The target was the DUF551 domain-containing protein from Providencia: MSDISWIKTGDKLPEDGQWCVVDVDSVILDVACYDDNLHCWQGDSFSYKHGDVKYWLALPELPEGIE

The starting antibody Fv, with heavy (HC) and light (LC) chains each numbered sequentially, was: VH: EVQLVQSGAEVKKPGSSVKVSCKASGGSLDYYTVSWVRQAPGQGLEWMGVIYPIFGLTNYAQKFQGRVTITADESTSTAYMELSSLRSEDTAVYYCARDGFRPLGQPYWGQGTLVTVSS VL: NFMLTQPHSVSESPGKTVTISCTRSSGDIGRTRVQWYQQRPGSAPTTVIYEGSKRPSGVPDRFSGSIDSSSNSASLTISGLKTEDEADYYCQSDGYSFLDRVFGGGTKLTVL

Structure prediction before any mutation:
Amino acid sequence: MSDISWIKTGDKLPEDGQWCVVDVDSVILDVACYDDNLHCWQGDSFSYKHGDVKYWLALPELPEGIE
Amino acid sequence: EVQLVQSGAEVKKPGSSVKVSCKASGGSLDYYTVSWVRQAPGQGLEWMGVIYPIFGLTNYAQKFQGRVTITADESTSTAYMELSSLRSEDTAVYYCARDGFRPLGQPYWGQGTLVTVSS
Amino acid sequence: NFMLTQPHSVSESPGKTVTISCTRSSGDIGRTRVQWYQQRPGSAPTTVIYEGSKRPSGVPDRFSGSIDSSSNSASLTISGLKTEDEADYYCQSDGYSFLDRVFGGGTKLTVL
Repeated sequence: MSDISWIKTGDKLPEDGQWCVVDVDSVILDVACYDDNLHCWQGDSFSYKHGDVKYWLALPELPEGIE
Repeated sequence: EVQLVQSGAEVKKPGSSVKVSCKASGGSLDYYTVSWVRQAPGQGLEWMGVIYPIFGLTNYAQKFQGRVTITADESTSTAYMELSSLRSEDTAVYYCARDGFRPLGQPYWGQGTLVTVSS
Repeated sequence: NFMLTQPHSVSESPGKTVTISCTRSSGDIGRTRVQWYQQRPGSAPTTVIYEGSKRPSGVPDRFSGSIDSSSNSASLTISGLKTEDEADYYCQSDGYSFLDRVFGGGTKLTVL
């Protein structure tokens, strides 16, 4: 619903390997993981600076047997 | 294995609204995105918008912004598209399509719903 | 903001090979998911290629997809053409956001 609780990057970063919906400068929604070593968000084709992503949502793991 | 089953054909007057449903069986909608795509007679496919049901995130093509509303009901695995202020040029077959992102997966298409707008 | 351009029509004889192009006007097509849909007359579209080159279960291996970064295009190749392959074919990619979709204008394949 429209009551989604976005997580602020400044409040919390996702765990290693966690895929997220990322809000890039309130212009683009993309999907990426956070890279602690490089301090950036890495998607399949693009990366974003730490500060370019203000909000994120953890993508859920697919329940076993769902496809 | 996954099937998307849409509601039946509709005949509408100009100025009215239509709401088309798209129910998934053999799979889920919540973890995927669902697009609505229409096709006027003799024309190509035209993307209208998308919903990501688990987060309720939507995006609409500029042409339909303000006239289209896409929703989902997680308890029934059903997505809906409502188009308002109908005109004769809105006569088309309306399709839903589910695709994966994380998890990745092939797109599946509904059978289509003919909406005819006539005076 | 960008377009996916396909030829309006292509034709080829049974048993031969055809390639349908899908050229992106701006931005790198190789950095997006590209799907190919087949639509036979009077029918809903069905997926023949997804994520650039993957085939759904049940789609013959004579259907293949590829990306050419130098021409900024995707291609659908159908070898061993059969009369049942006669259909409209659409390419589709994500837009600038993962909640955005862009469709090509479609290509009518005639098998003579």

All structures and binding effects described here were predicted by a model, and none was measured experimentally.

## HC G100L + F101V

The first candidate changed adjacent residues in CDR-H3. HC Gly100 had no steady contact with the target, while HC Phe101 rested on target Val31. Together, the substitutions were expected to enhance affinity greatly, and the candidate became the current lead. HC Leu100 packed against target Leu62 and Glu67, and HC Val101 against Leu59, although HC Phe55 lost contact with target Ile4. Leucine plausibly filled space that glycine had left empty, but the contributions of the two substitutions could not be separated.

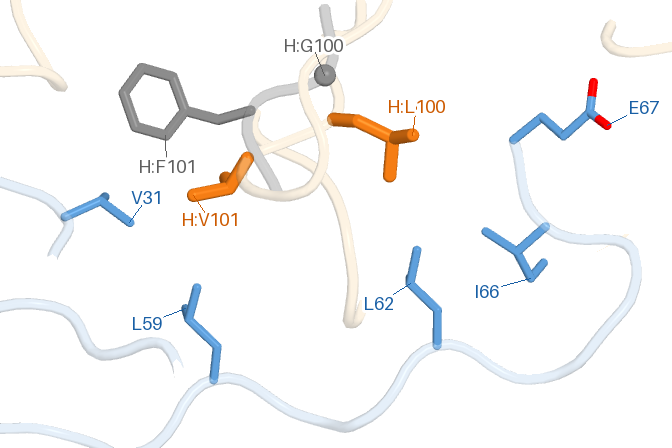
HC G100L + F101V, with old side chains in gray, new ones in orange, and target Val31, Leu59, Leu62, Ile66 and Glu67 in blue. Here and below, any dashes link polar atoms that lie close in one sampled model; the description keeps to bonds found in a majority of the models.

## HC P103Y

Tyrosine replaced HC Pro103, a CDR-H3 residue lying against target Leu62. The substitution was predicted to be neutral and was not carried forward. HC Tyr103 packed against target Asp44 and Ser45 and hydrogen-bonded to Asp44 through its backbone. Neighboring contacts shifted too, with HC Leu100 leaving target Glu67 and HC Val101 leaving target Leu59, so gains and losses may have cancelled.

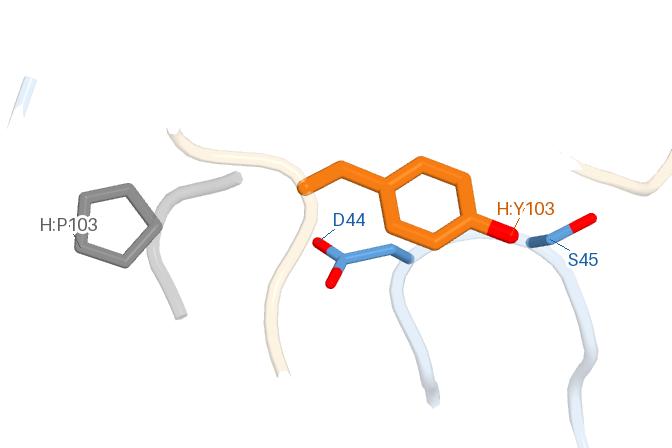
HC P103Y near target Asp44 and Ser45, with the old binder superimposed on the new pose.

## LC F98P

In CDR-L3, LC Phe98 sat against target Val21, Leu29, Asp30 and Val31 and shared a main-chain hydrogen bond with Leu29. With proline in its place, the candidate was far less likely to bind, by the model. LC Pro98 retained only the contact with target Val31. Proline has neither a broad aromatic surface nor a backbone amide hydrogen, which probably explained the loss of both packing and hydrogen bonding.

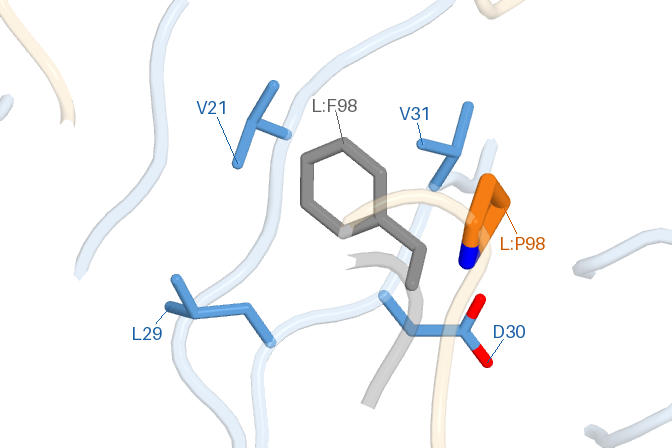
LC F98P beside target Val21, Leu29, Asp30 and Val31.

## LC T32Y

LC Thr32 in CDR-L1, which made no consistent contact with the target, was changed to tyrosine. This was predicted to stabilize the complex, and the substitution joined the current lead. LC Tyr32 packed against target Phe46. The longer side chain apparently spanned a gap that threonine could not, bringing one aromatic residue against another.

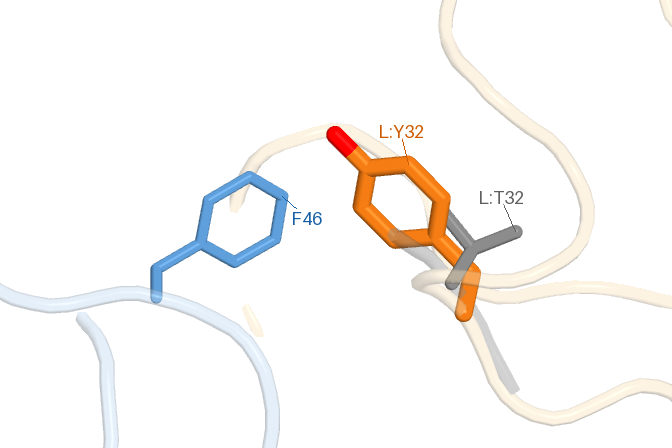
LC T32Y and target Phe46.

## HC Y31R

Arginine was substituted for HC Tyr31, which lay along target Pro60, Leu62 and Pro63 from its position in CDR-H1. Affinity was expected to remain about the same, and the current lead was retained. HC Arg31 preserved those contacts, reached target Leu59 and hydrogen-bonded to the backbone of Pro60, while HC Leu100 lost target Glu67. The long aliphatic portion of arginine seemed able to stand in for the ring, although the added contacts brought no net predicted benefit.

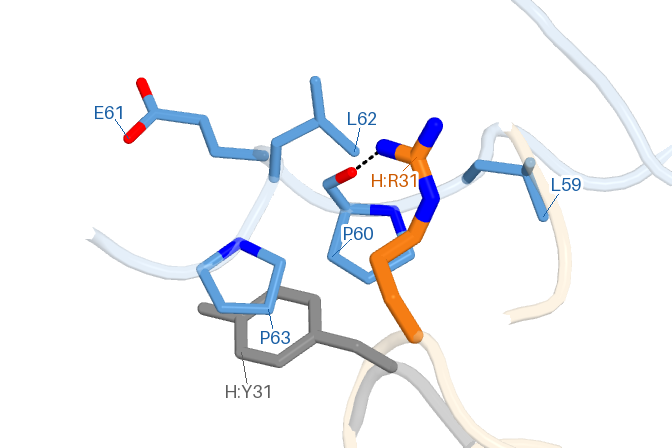
HC Y31R alongside the target segment from Leu59 to Pro63.

## HC R98D

At the base of CDR-H3, HC Arg98 only grazed target Glu67. Its replacement by aspartate was predicted to be deleterious. HC Asp98 had no steady target contact, and HC Leu100 no longer packed against target Glu67. Because that packing had also disappeared in neutral candidates, a likelier cause was the charge reversal near an acidic target residue, or poorer support for the loop.

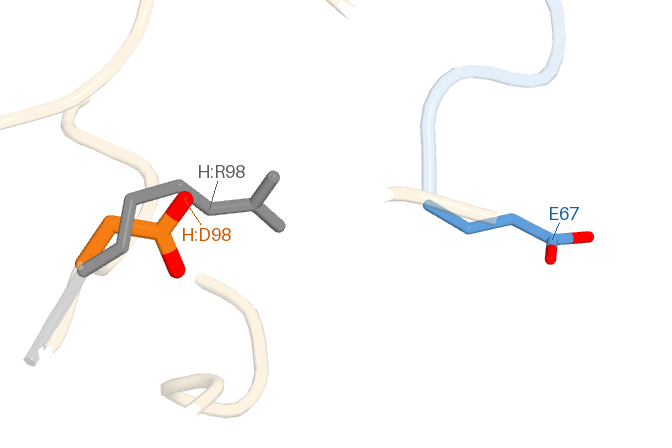
HC R98D and target Glu67.

## HC R102H

HC Arg102 in CDR-H3 packed against target Trp19 and Val31 and formed a salt bridge with Asp44. A histidine here left the candidate about as likely to bind, by the model, so arginine stayed. HC His102 kept the packing and formed a hydrogen bond to target Asp44. This suggested that a hydrogen bond to the carboxylate could serve in place of the salt bridge.

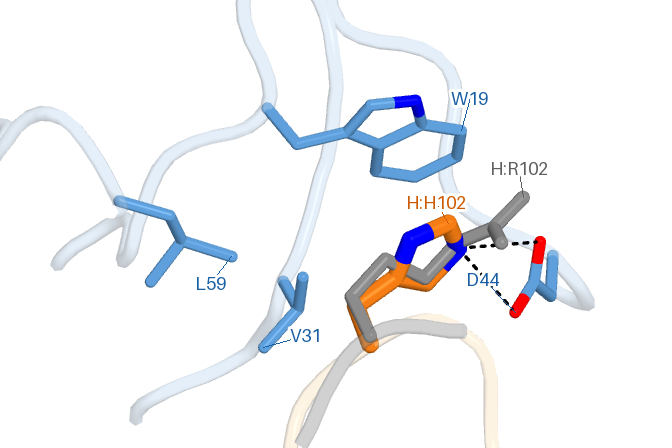
HC R102H among target Trp19, Val31, Asp44 and Leu59.

## LC S97F

Phenylalanine replaced LC Ser97 in CDR-L3, which contacted target Ile28 and hydrogen-bonded to the backbone of Leu29. The substitution was expected to reduce affinity sharply. LC Phe97 packed against target Leu29, but the hydrogen bond and the Ile28 contact were gone. A small hydroxyl-bearing residue probably suited this exposed stretch of target backbone better than a bulky ring that could not satisfy its polar groups.

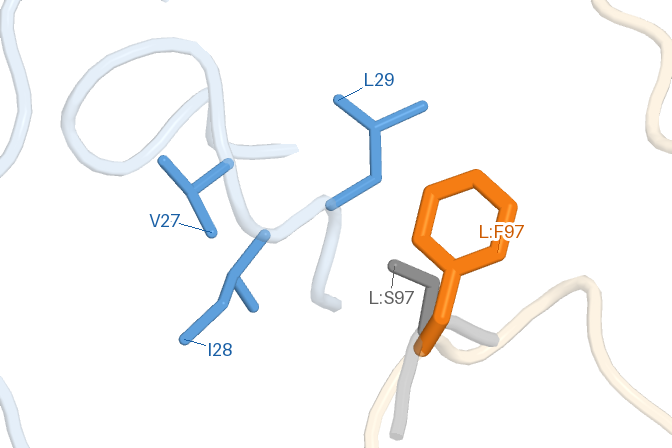
LC S97F next to target Val27, Ile28 and Leu29.

## HC R102L

This candidate exchanged HC Arg102, the partner of target Trp19, Val31 and Asp44, for leucine. Strong destabilization of the complex was predicted. HC Leu102 still packed against target Trp19 and Val31 but offered nothing to Asp44, and new contacts from HC Tyr31 and Leu100 to target Ile66 did not compensate. The contrast with histidine implied that the target carboxylate needed a polar partner.

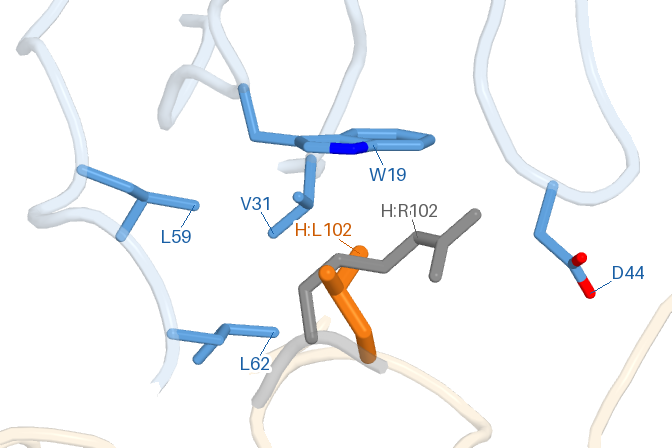
HC R102L with target Trp19, Val31, Asp44, Leu59 and Leu62.

## HC L104P

HC Leu104, a CDR-H3 residue in marginal contact with target Asp44, was changed to proline. The substitution was predicted to be beneficial and was incorporated into the current lead. HC Pro104 remained just as peripheral, while HC Tyr52 and Val101 lost their packing against target Leu59, and HC Pro103 lost target Leu62. The contacts therefore did not explain the gain. Proline may have restricted the loop to a favorable conformation.

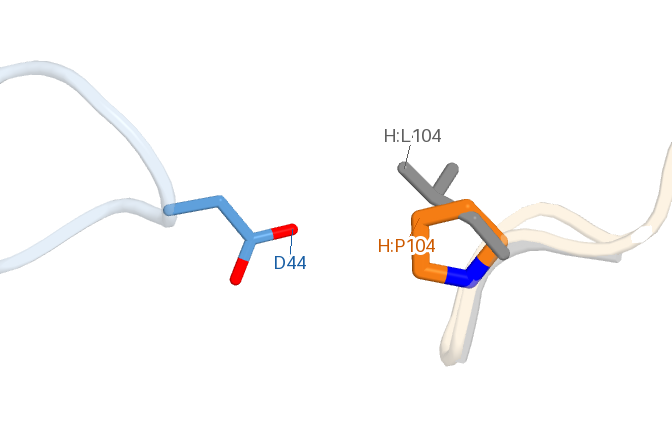
HC L104P near target Asp44.

## HC R102Y

In the updated lead, HC Arg102 rested on target Trp19 and maintained its salt bridge with Asp44. Substituting tyrosine was expected to have little effect on affinity, and the change was not kept. HC Tyr102 packed against target Trp19, Val31 and Asp44 and hydrogen-bonded to Asp44. Like histidine, it combined a flat surface with a polar group, which appeared sufficient to replace arginine.

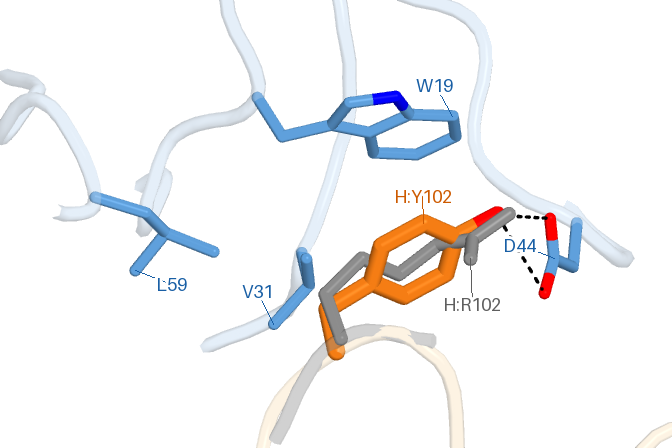
HC R102Y among target Trp19, Val31, Asp44 and Leu59.

## HC P53S

Serine took the place of HC Pro53 in CDR-H2, which only brushed target Ser2. The predicted effect was neutral, leaving the current lead unchanged. HC Ser53 made no persistent target contact, and nearby HC Phe55 lost its packing against target Leu59. The proline ring seemed to contribute little at this edge of the interface.

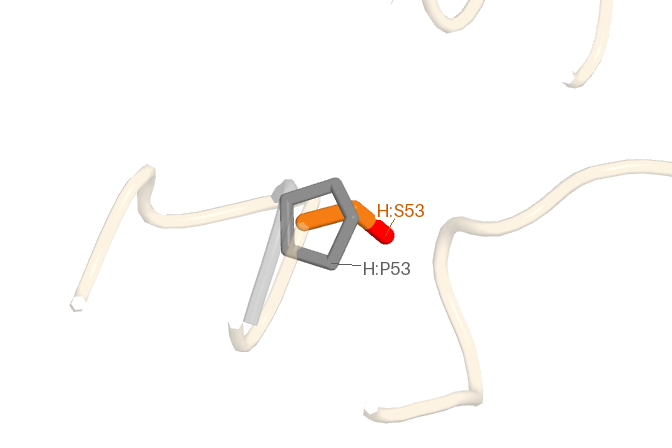
HC P53S, with no target residue close enough to be drawn.

## HC R102V

Valine was introduced at HC Arg102, which contacted target Trp19 and paired with Asp44. By the model, this candidate was less likely to bind. HC Val102 packed against target Trp19, Val31 and Leu59 but did not engage Asp44. As with leucine, hydrophobic contact apparently could not make up for the missing polar interaction.

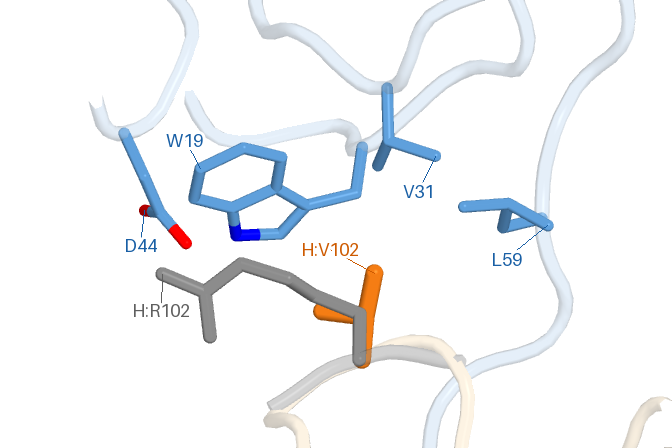
HC R102V beside target Trp19, Val31, Asp44 and Leu59.

## HC V101W

HC Val101, by now only lightly touching target Val31 and Leu59, was enlarged to tryptophan. The substitution was predicted to be strongly deleterious. HC Trp101 packed against target Val31, and the surrounding contacts rearranged: HC Tyr52 moved from target Val21 to Leu59, HC Pro103 regained target Leu62, and HC Leu100 lost target Glu67. The indole may have crowded the interface. That reading was consistent with the earlier gain when HC Phe101 became valine, although that substitution had not been made alone.

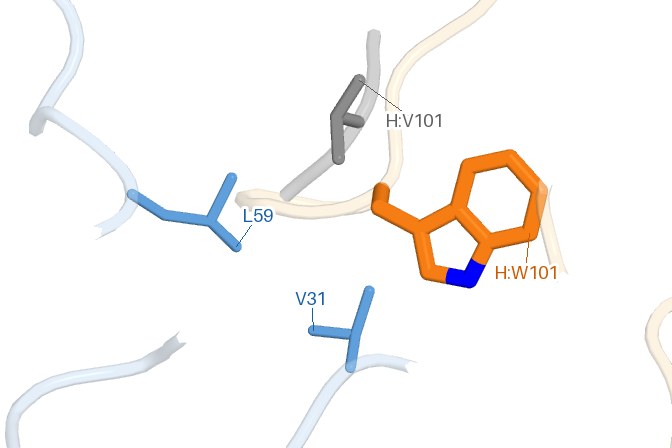
HC V101W with target Val31 and Leu59.

## LC S97F in the HC Pro104 background

LC Ser97, still hydrogen-bonded to the backbone of target Leu29, was again replaced by phenylalanine, this time in the lead carrying HC L104P. The change was predicted to destabilize the complex. LC Phe97 packed against both Ile28 and Leu29 of the target but again lacked the hydrogen bond. The broader packing may have softened the penalty relative to the earlier candidate, yet both results pointed to a role for the serine hydroxyl.

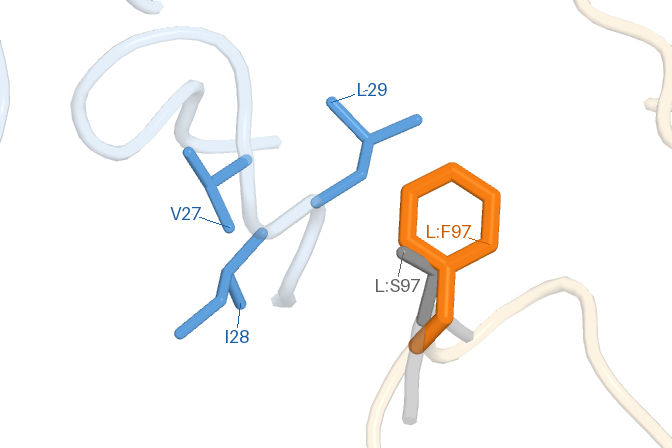
LC S97F beside target Val27, Ile28 and Leu29.

## The final design and the preferences of the target

The best design carried HC G100L + F101V + L104P and LC T32Y and was far more likely to bind than the starting Fv, by the model. Its sequence was: VH: EVQLVQSGAEVKKPGSSVKVSCKASGGSLDYYTVSWVRQAPGQGLEWMGVIYPIFGLTNYAQKFQGRVTITADESTSTAYMELSSLRSEDTAVYYCARDLVRPPGQPYWGQGTLVTVSS VL: NFMLTQPHSVSESPGKTVTISCTRSSGDIGRYRVQWYQQRPGSAPTTVIYEGSKRPSGVPDRFSGSIDSSSNSASLTISGLKTEDEADYYCQSDGYSFLDRVFGGGTKLTVL

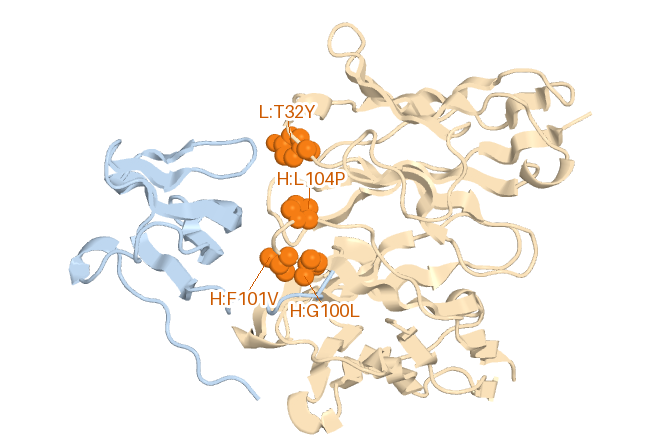
The final complex, with the target in pale blue, the binder in pale orange, and side chains that differ from the start as orange spheres.

The confidently predicted interface was largely hydrophobic. HC Tyr31, Ile54 and Leu100 covered target Pro60, Leu62 and Pro63, while HC Tyr52 and Phe55 between them met target Val21, Leu57 and Leu59. The predictions favored aromatic residues at LC 32, against target Phe46, and at LC 98, against target Val21 and Leu29 to Val31. In CDR-H3, they favored leucine at HC 100 together with a compact valine at HC 101, and proline at HC 104.

The predictions also favored specific polar partners: serine at LC 97 for the backbone of target Leu29, and a residue at HC 102 able both to pack against target Trp19 and to bond with Asp44, as arginine, histidine and tyrosine did. HC 31, 53 and 103 tolerated the substitutions examined. The changes to avoid, by the model, were aliphatic residues at HC 102, tryptophan at HC 101, aspartate at HC 98, phenylalanine at LC 97 and proline at LC 98.